# Minibinder variants against an amino acid adenylation domain protein

The target is an amino acid adenylation domain protein from Gammaproteobacteria.

Target sequence: MSNDKAILPSEIEKNIISIWRTVLNNPKVSIQENFFDAGGNSLLMSKVYREIKNKMESPISIVDLFQYPTVQMLSKRISEIHAGKSSSKK

Starting binder: SEELNELLAAKMFIKKVMRDLDEGGIDTSDMVVEIKKALKKLIKKNPKVYKKAEKRLDRLMKSKGSNKIQLKELLKITEIMIKDFEKEIAKNQ

Computed backbone of the complex, before any changes:
């Protein structure tokens, strides 16, 4: 039953977009939209961060959310951390 | 470098939080806590380089003050970290 793989990037993306849509109360937010352009602010970003920590086992910081401000960018960053591929490749 | 990019992002995020506090009156308490954690994590990547920043952060963690006062100090700590990291990479070049 259990798998022996890291979380798939598409699974991470689905989790994060669901959190954004709920926190921003906007079901139309896409994975390519910038959080602040979609109606976010610093307070809403802290709520998103708390939800990500609660639902996912990821060692990201709130600064990561600011540095990677679309669902697509953040999901790739989280996927890289889980795979151990942050900036080790040449 | 990736570490310098993280420090610069932290600086800009703190500025954004301060702006939102000043303009919107939002409650920044959770963000202050999370910024402290983020800077502590960054300090651990190069503790010898960030000695000054670590001492200031440790004092801030023990102190009480308004969120605005704490954000100003966190910004200063981040600026110290950027300066010390830039010195370190220049020294190794």
């Amino acid at each position: 039953m259990s798998n022996d793989k890291a979380i798939l990037p598409s699974e991470i993306e689905k989790n994060i977009i669901s959190i954004w849509r709920t926190v921003l109360n906007n079901p139309k937010v896409s994975i390519q939209e910038n959080f602040f352009d979609a109606g976010g602010n610093s307070l809403l970003m802290s709520k998103v961060y708390r939800e990500i920590k609660n639902k996912m086992e990821s060692p990201i910081s709130i600064v990561d959310l600011f540095q990677y401000p679309t669902v697509q960018m953040l999901s790739k960053r989280i996927s890289e951390i889980h795979a151990g591929k942050s900036s080790s490749k040449k | 470098s990736e570490e310098l990019n993280e420090l610069l992002a932290a600086k800009m995020f703190i500025k954004k939080v301060m702006r939102d506090l000043d303009e919107g009156g939002i409650d920044t308490s959770d963000m202050v806590v999370e910024i402290k954690k983020a800077l502590k994590k960054l300090i651990k990547k190069n503790p010898k380089v960030y000695k000054k920043a670590e001492k200031r952060l440790d004092r801030l963690m023990k102190s009480k003050g308004s969120n605005k006062i704490q954000l100003k100090e966190l910004l200063k700590i981040t600026e110290i970290m950027i300066k010390d990291f830039e010195k370190e990479i220049a020294k190794n070049q």

All structures and binding outcomes here are in silico predictions, not measurements.

## Binder helix 1

On a first look, A10I is predicted to hurt binding. Isoleucine rests against the target's V63 as alanine does, but contacts elsewhere disappear, including the hydrogen bond from binder K41 to the backbone of target P59. A β-branched side chain may fit awkwardly here. The starting design is retained.

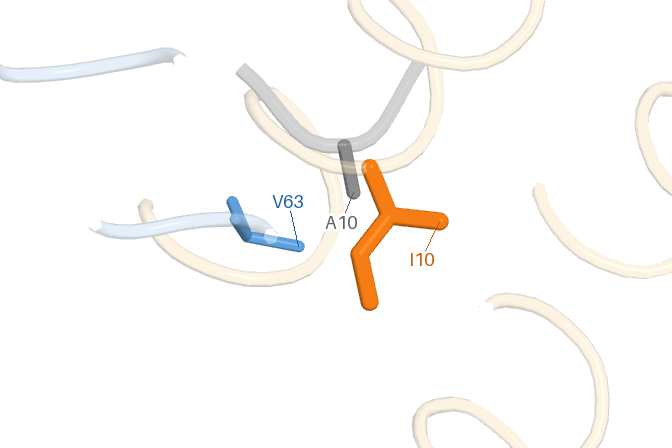
A10I beside target V63, with the old side chain in gray, the new one in orange and target residues in blue. Dashes in these pictures mark polar contacts in a single prediction; the text follows the consensus of the predictions, so the two can differ.

Per the model, M12Q moves binding neither up nor down. Glutamine lies against the target's F66 just as methionine does, suggesting that a flexible, uncharged side chain of similar length can substitute. The mutation is not kept.

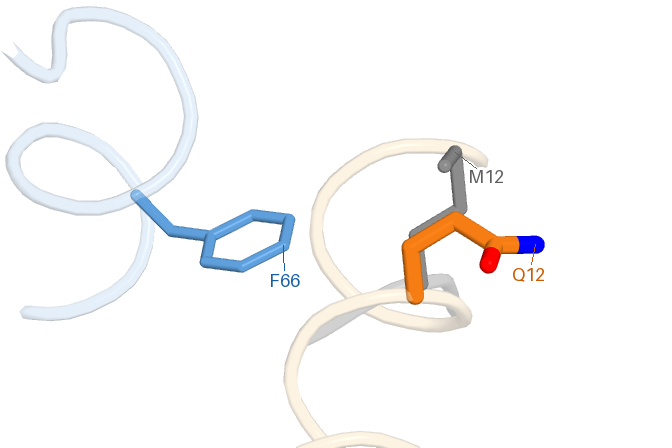
M12Q beside target F66.

Carrying E6K, the binder is predicted to engage the target more strongly. The glutamate forms a salt bridge with target R77 but sits close to the like-charged D64. Lysine gives up R77 and pairs with D64, and turning that repulsion into an attraction probably explains the gain. This variant becomes the best design so far.

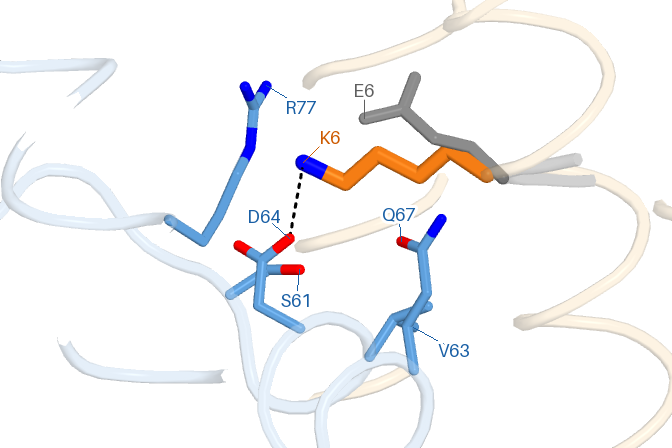
E6K with target S61, V63, D64, Q67 and R77.

## Helix 2 and neighbouring positions

M31W/A38Y appears in the model to hurt binding severely. In binder helix 2, tryptophan keeps methionine's contact with target S42 and trades L43 for S46 and I62. Where A38 only grazes the target, tyrosine meets V63 and hydrogen-bonds to Q67. However, binder K6 loses D64 and binder A10 loses V63. The added bulk may displace helix 1, although neither mutation is tested alone, and both are dropped.

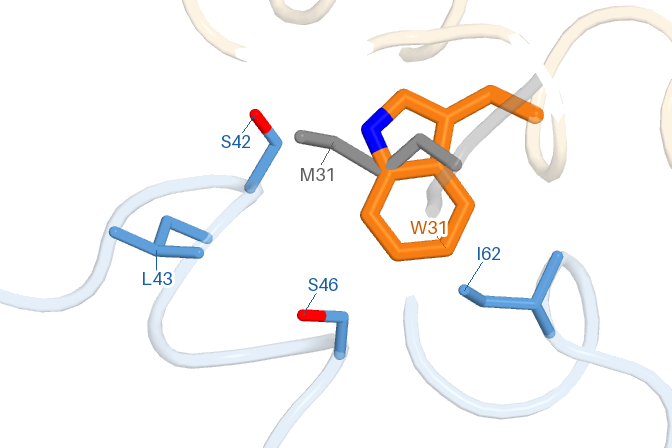
M31W with target S42, L43, S46 and I62.

After A9F/K41D, computed binding stays level with the best design so far. Phenylalanine in helix 1 adds target F66 to alanine's contact with Q67, while aspartate in helix 2 gives up lysine's marginal contact with P59. The extra aromatic surface brings no net benefit in this pairing, which is not adopted.

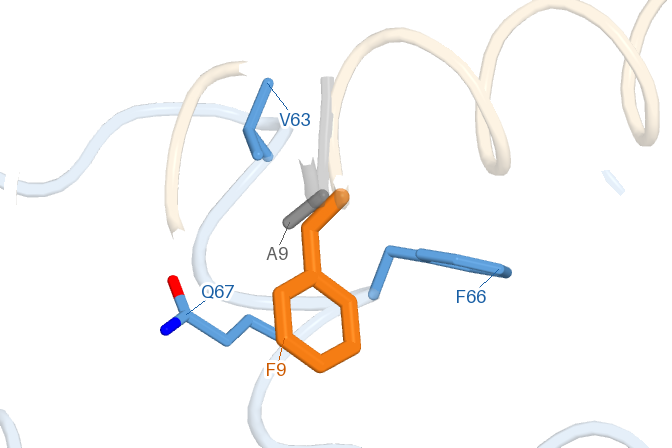
A9F with target V63, F66 and Q67.

With D27E/K41F, the predicted interaction matches that of the best design so far. Either acid at binder loop position 27 merely brushes target L43, and the phenylalanine finds no stable partner. Both positions seem peripheral, and neither mutation is kept.

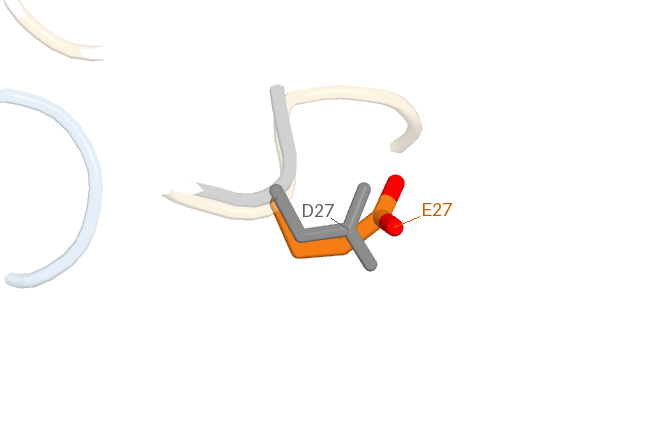
Close-up of D27E, with no target residue near enough to be drawn.

## Helix 1 and its flanking contacts

A9V/D20S is predicted to damage binding badly, and no reliable bound arrangement emerges. In the best design so far, binder A9 touches target Q67, and binder D20 hydrogen-bonds to both the side chain and backbone of target S42. Serine may be too short to replace that carboxylate, but valine could also contribute. The variant is discarded.

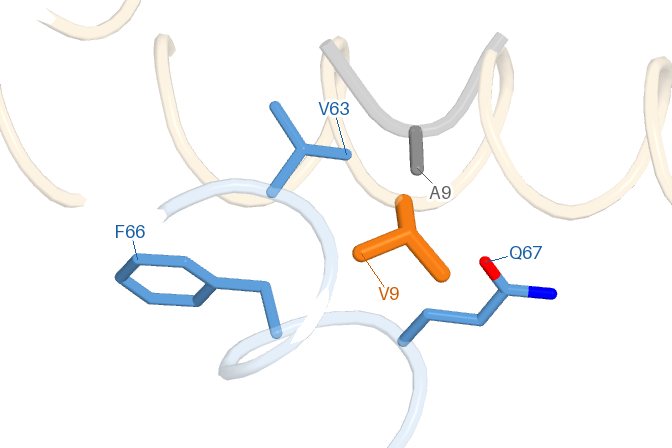
A9V with target V63, F66 and Q67.

Modelled binding falls sharply after D20I, again without a dependable placement on the target. Isoleucine's side chain cannot accept hydrogen bonds, so this single mutation supports the inference that the polar links to target S42 anchor helix 1. Aspartate stays.

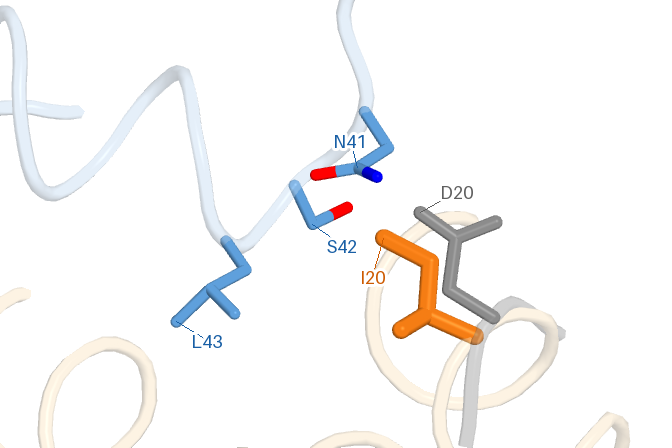
D20I laid onto the earlier design's pose, with target N41, S42 and L43.

Bearing E2I/A38G, the binder is expected to hold the target far more weakly. Isoleucine forfeits the glutamate's salt bridge to target R77, and glycine loses alanine's light touch on S61 and V63. Binder K6 also parts from D64 and lies near the like-charged R77. Lost charge pairing and a glycine-loosened helix 2 are both plausible causes, and the pair is rejected.

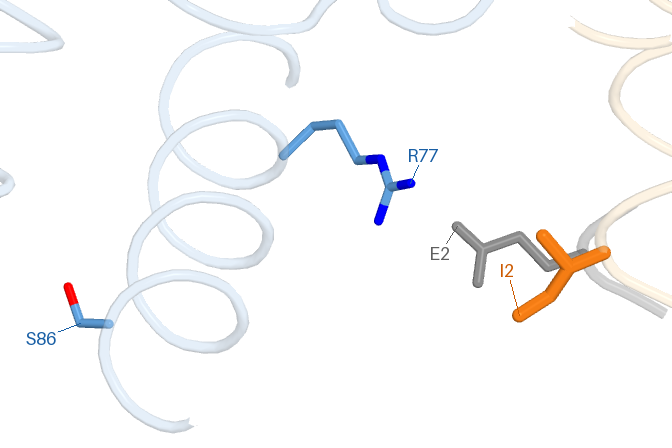
E2I with target R77 and S86.

A10K looks highly detrimental to predicted binding, leaving the model unable to place the binder with confidence. Alanine faces the target's nonpolar V63, where a charged group would probably be costly to bury. The mutation is dropped.

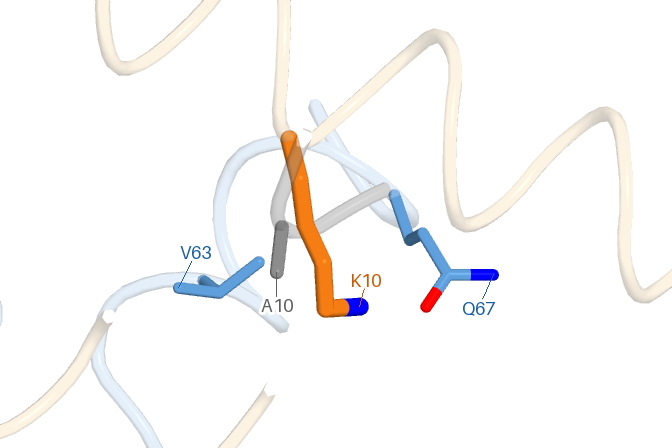
A10K with target V63 and Q67.

According to the model, D30E leaves binding essentially unchanged. Both acids reach from binder helix 2 to form a salt bridge with target R50, so this pairing seems to tolerate the extra length. D30 is retained.

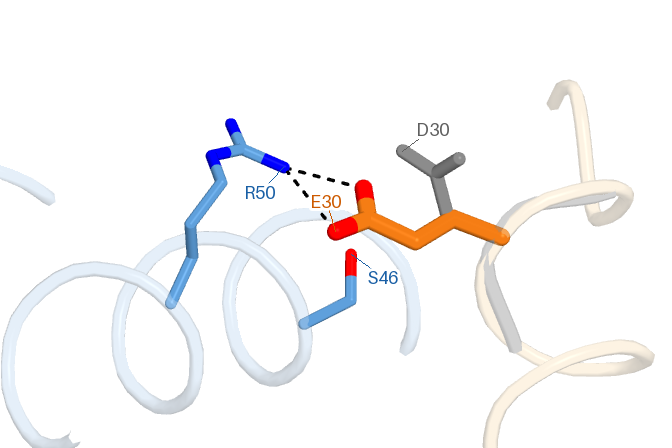
D30E with target S46 and R50.

Carrying A10M, the binder has a computed interaction comparable to that of the best design so far. Methionine preserves the contact with target V63. Size alone therefore seems not to explain the isoleucine and lysine results, since a larger side chain fits when it is unbranched and uncharged. With no gain, alanine stays.

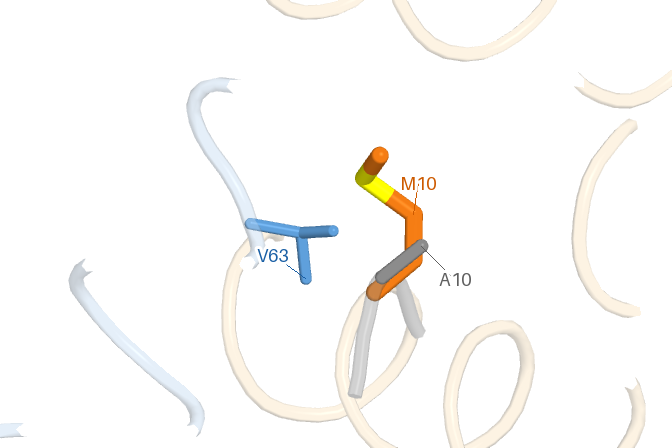
A10M beside target V63.

V17R is predicted to impair binding greatly. The valine in helix 1 only skims target S42, whereas arginine hydrogen-bonds to it. That new bond does not explain the decline, though a bulky cation might disturb the region where binder D20 meets the same serine. The mutation is not carried forward.

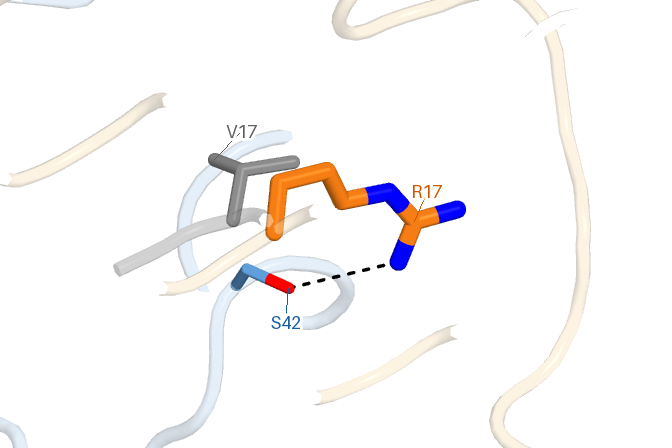
V17R beside target S42.

In the model, binding drops steeply after M12R. Arginine still lies against target F66, so the contacts offer little explanation. Because glutamine is tolerated, the charge or greater length is a likelier problem than polarity itself. Methionine is kept.

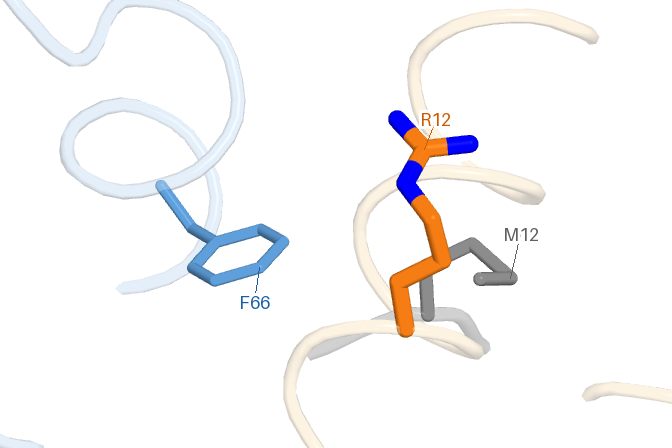
M12R beside target F66.

With D20P, the predicted interaction is much weaker and no trustworthy complex is obtained. Proline removes the carboxylate that binds target S42 and may also distort helix 1. Like the other replacements of binder D20, it is discarded.

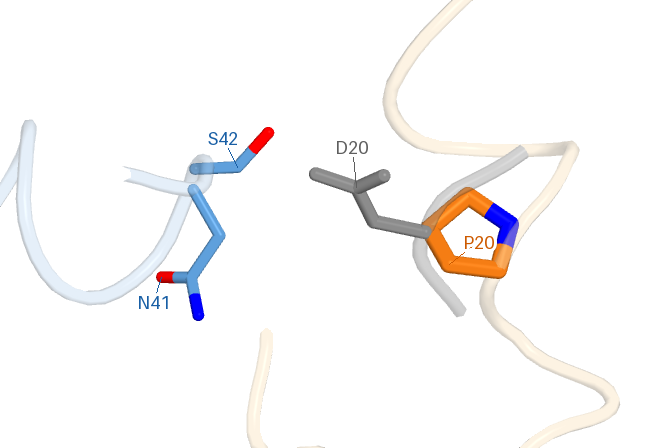
D20P laid onto the earlier design's pose, with target N41 and S42.

M12V/D27E seems, by prediction, to hurt binding considerably. Valine still touches target F66, and the loop glutamate remains at the fringe of L43. D27E appears earlier in a neutral variant, which points toward the short, branched valine without isolating its effect. Neither is retained.

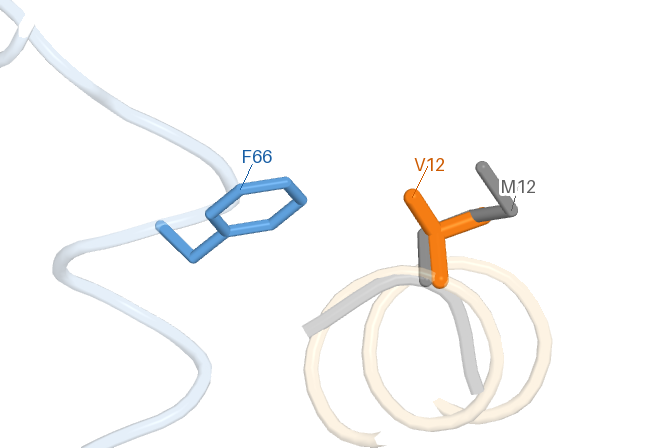
M12V beside target F66.

## Helix 2 and the surrounding surface

Per the model, binding rises sharply after E34L/E79K. Glutamate 34 in binder helix 2 lies against target Y49 and I62, and leucine keeps both while adding S46 and R50. Position 79, in binder helix 4, has no steady target contact before or after. Replacing a charge with a nonpolar side chain beside Y49 and I62 is a plausible source of the gain, but the mutations are not tested separately. Both join E6K in the best design so far.

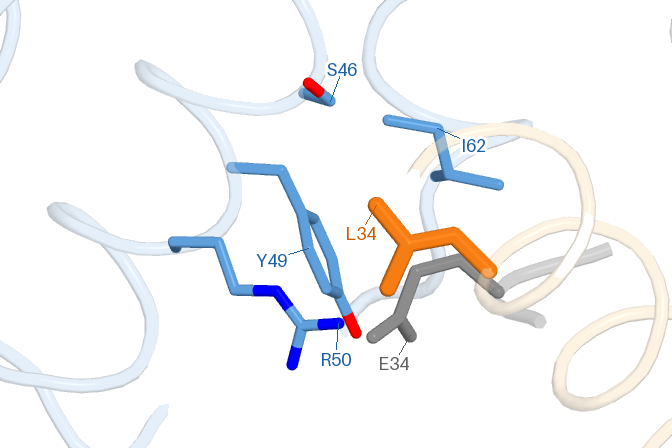
E34L with target S46, Y49, R50 and I62.

Carrying M31A/K37Q, the binder is predicted to interact far more weakly. Methionine now spans target S42, M45, S46 and I62, and alanine holds none of them. Glutamine removes lysine's like-charge proximity to target R50 and hydrogen-bonds to S46, yet binder F13 loses M45, and binder V17 and D20 lose packing against S42. A gap left by methionine may be responsible, although the pair does not isolate it. The variant is dropped.

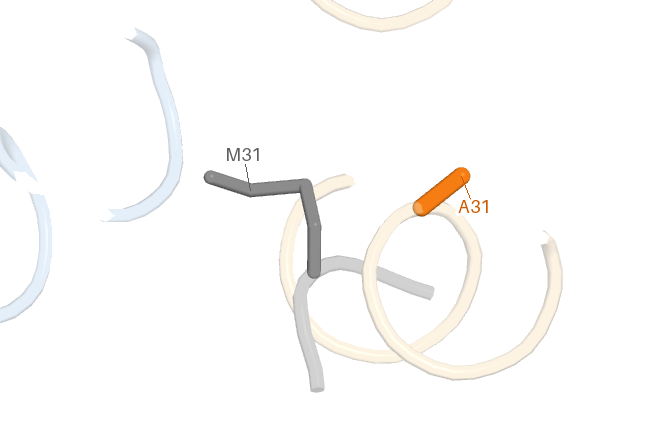
M31A with the old binder laid onto the new pose and no target residue near enough to be drawn.

G24N appears neutral for predicted binding. Neither glycine nor asparagine at this helix 1 position maintains contact with the target, which is consistent with the lack of effect. Glycine is retained.

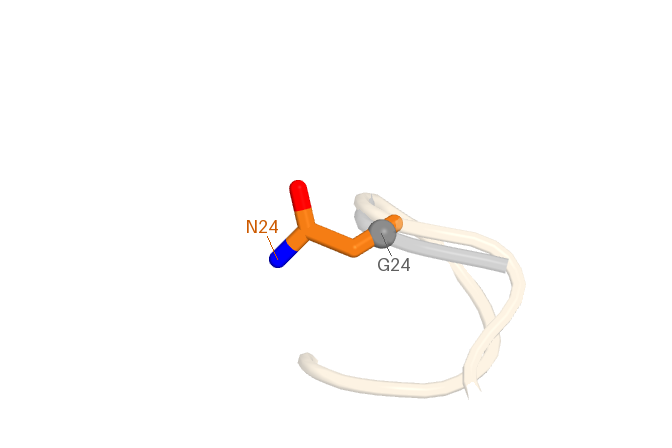
Close-up of G24N, with no target residue near enough to be drawn.

## The complete interface

The best design overall carries E6K/E34L/E79K. It is predicted to bind far better than the starting design, and its interface is modelled with confidence.

Final binder: SEELNKLLAAKMFIKKVMRDLDEGGIDTSDMVVLIKKALKKLIKKNPKVYKKAEKRLDRLMKSKGSNKIQLKELLKITKIMIKDFEKEIAKNQ

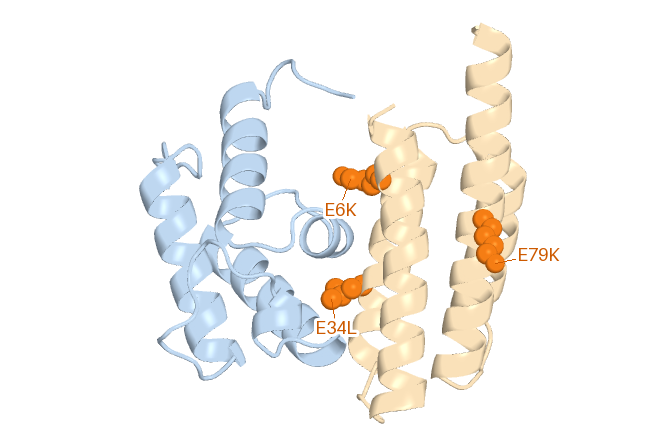
The final complex, with the target in pale blue, the binder in pale orange and side chains that differ from the start as orange spheres.

The predictions favor nonpolar side chains across the target's M45, Y49, I62, V63 and F66. Binder F13, M31 and L34 cover much of this surface, although F13 is never varied and the other two change only in paired mutations. Binder position 10 suits alanine or methionine against target V63, and position 12 suits methionine or glutamine against F66.

Around this patch, the predictions favor matched polar partners: aspartate at binder position 20 for target S42, lysine at 6 for D64, and either acid at 30 for R50. Glutamate at binder position 2 pairs with target R77 and appears worth keeping. Binder positions 24, 27 and 41 seem tolerant of the changes tried.

The predictions disfavor replacing binder D20, placing isoleucine or lysine at 10, and placing arginine at 12 or 17. Paired mutations also suggest caution with valine at 12, tryptophan or alanine at 31, and tyrosine or glycine at 38. Added contacts alone do not ensure stronger predicted binding, and the favored side chains are those that fit while preserving the surrounding hydrogen bonds and salt bridges.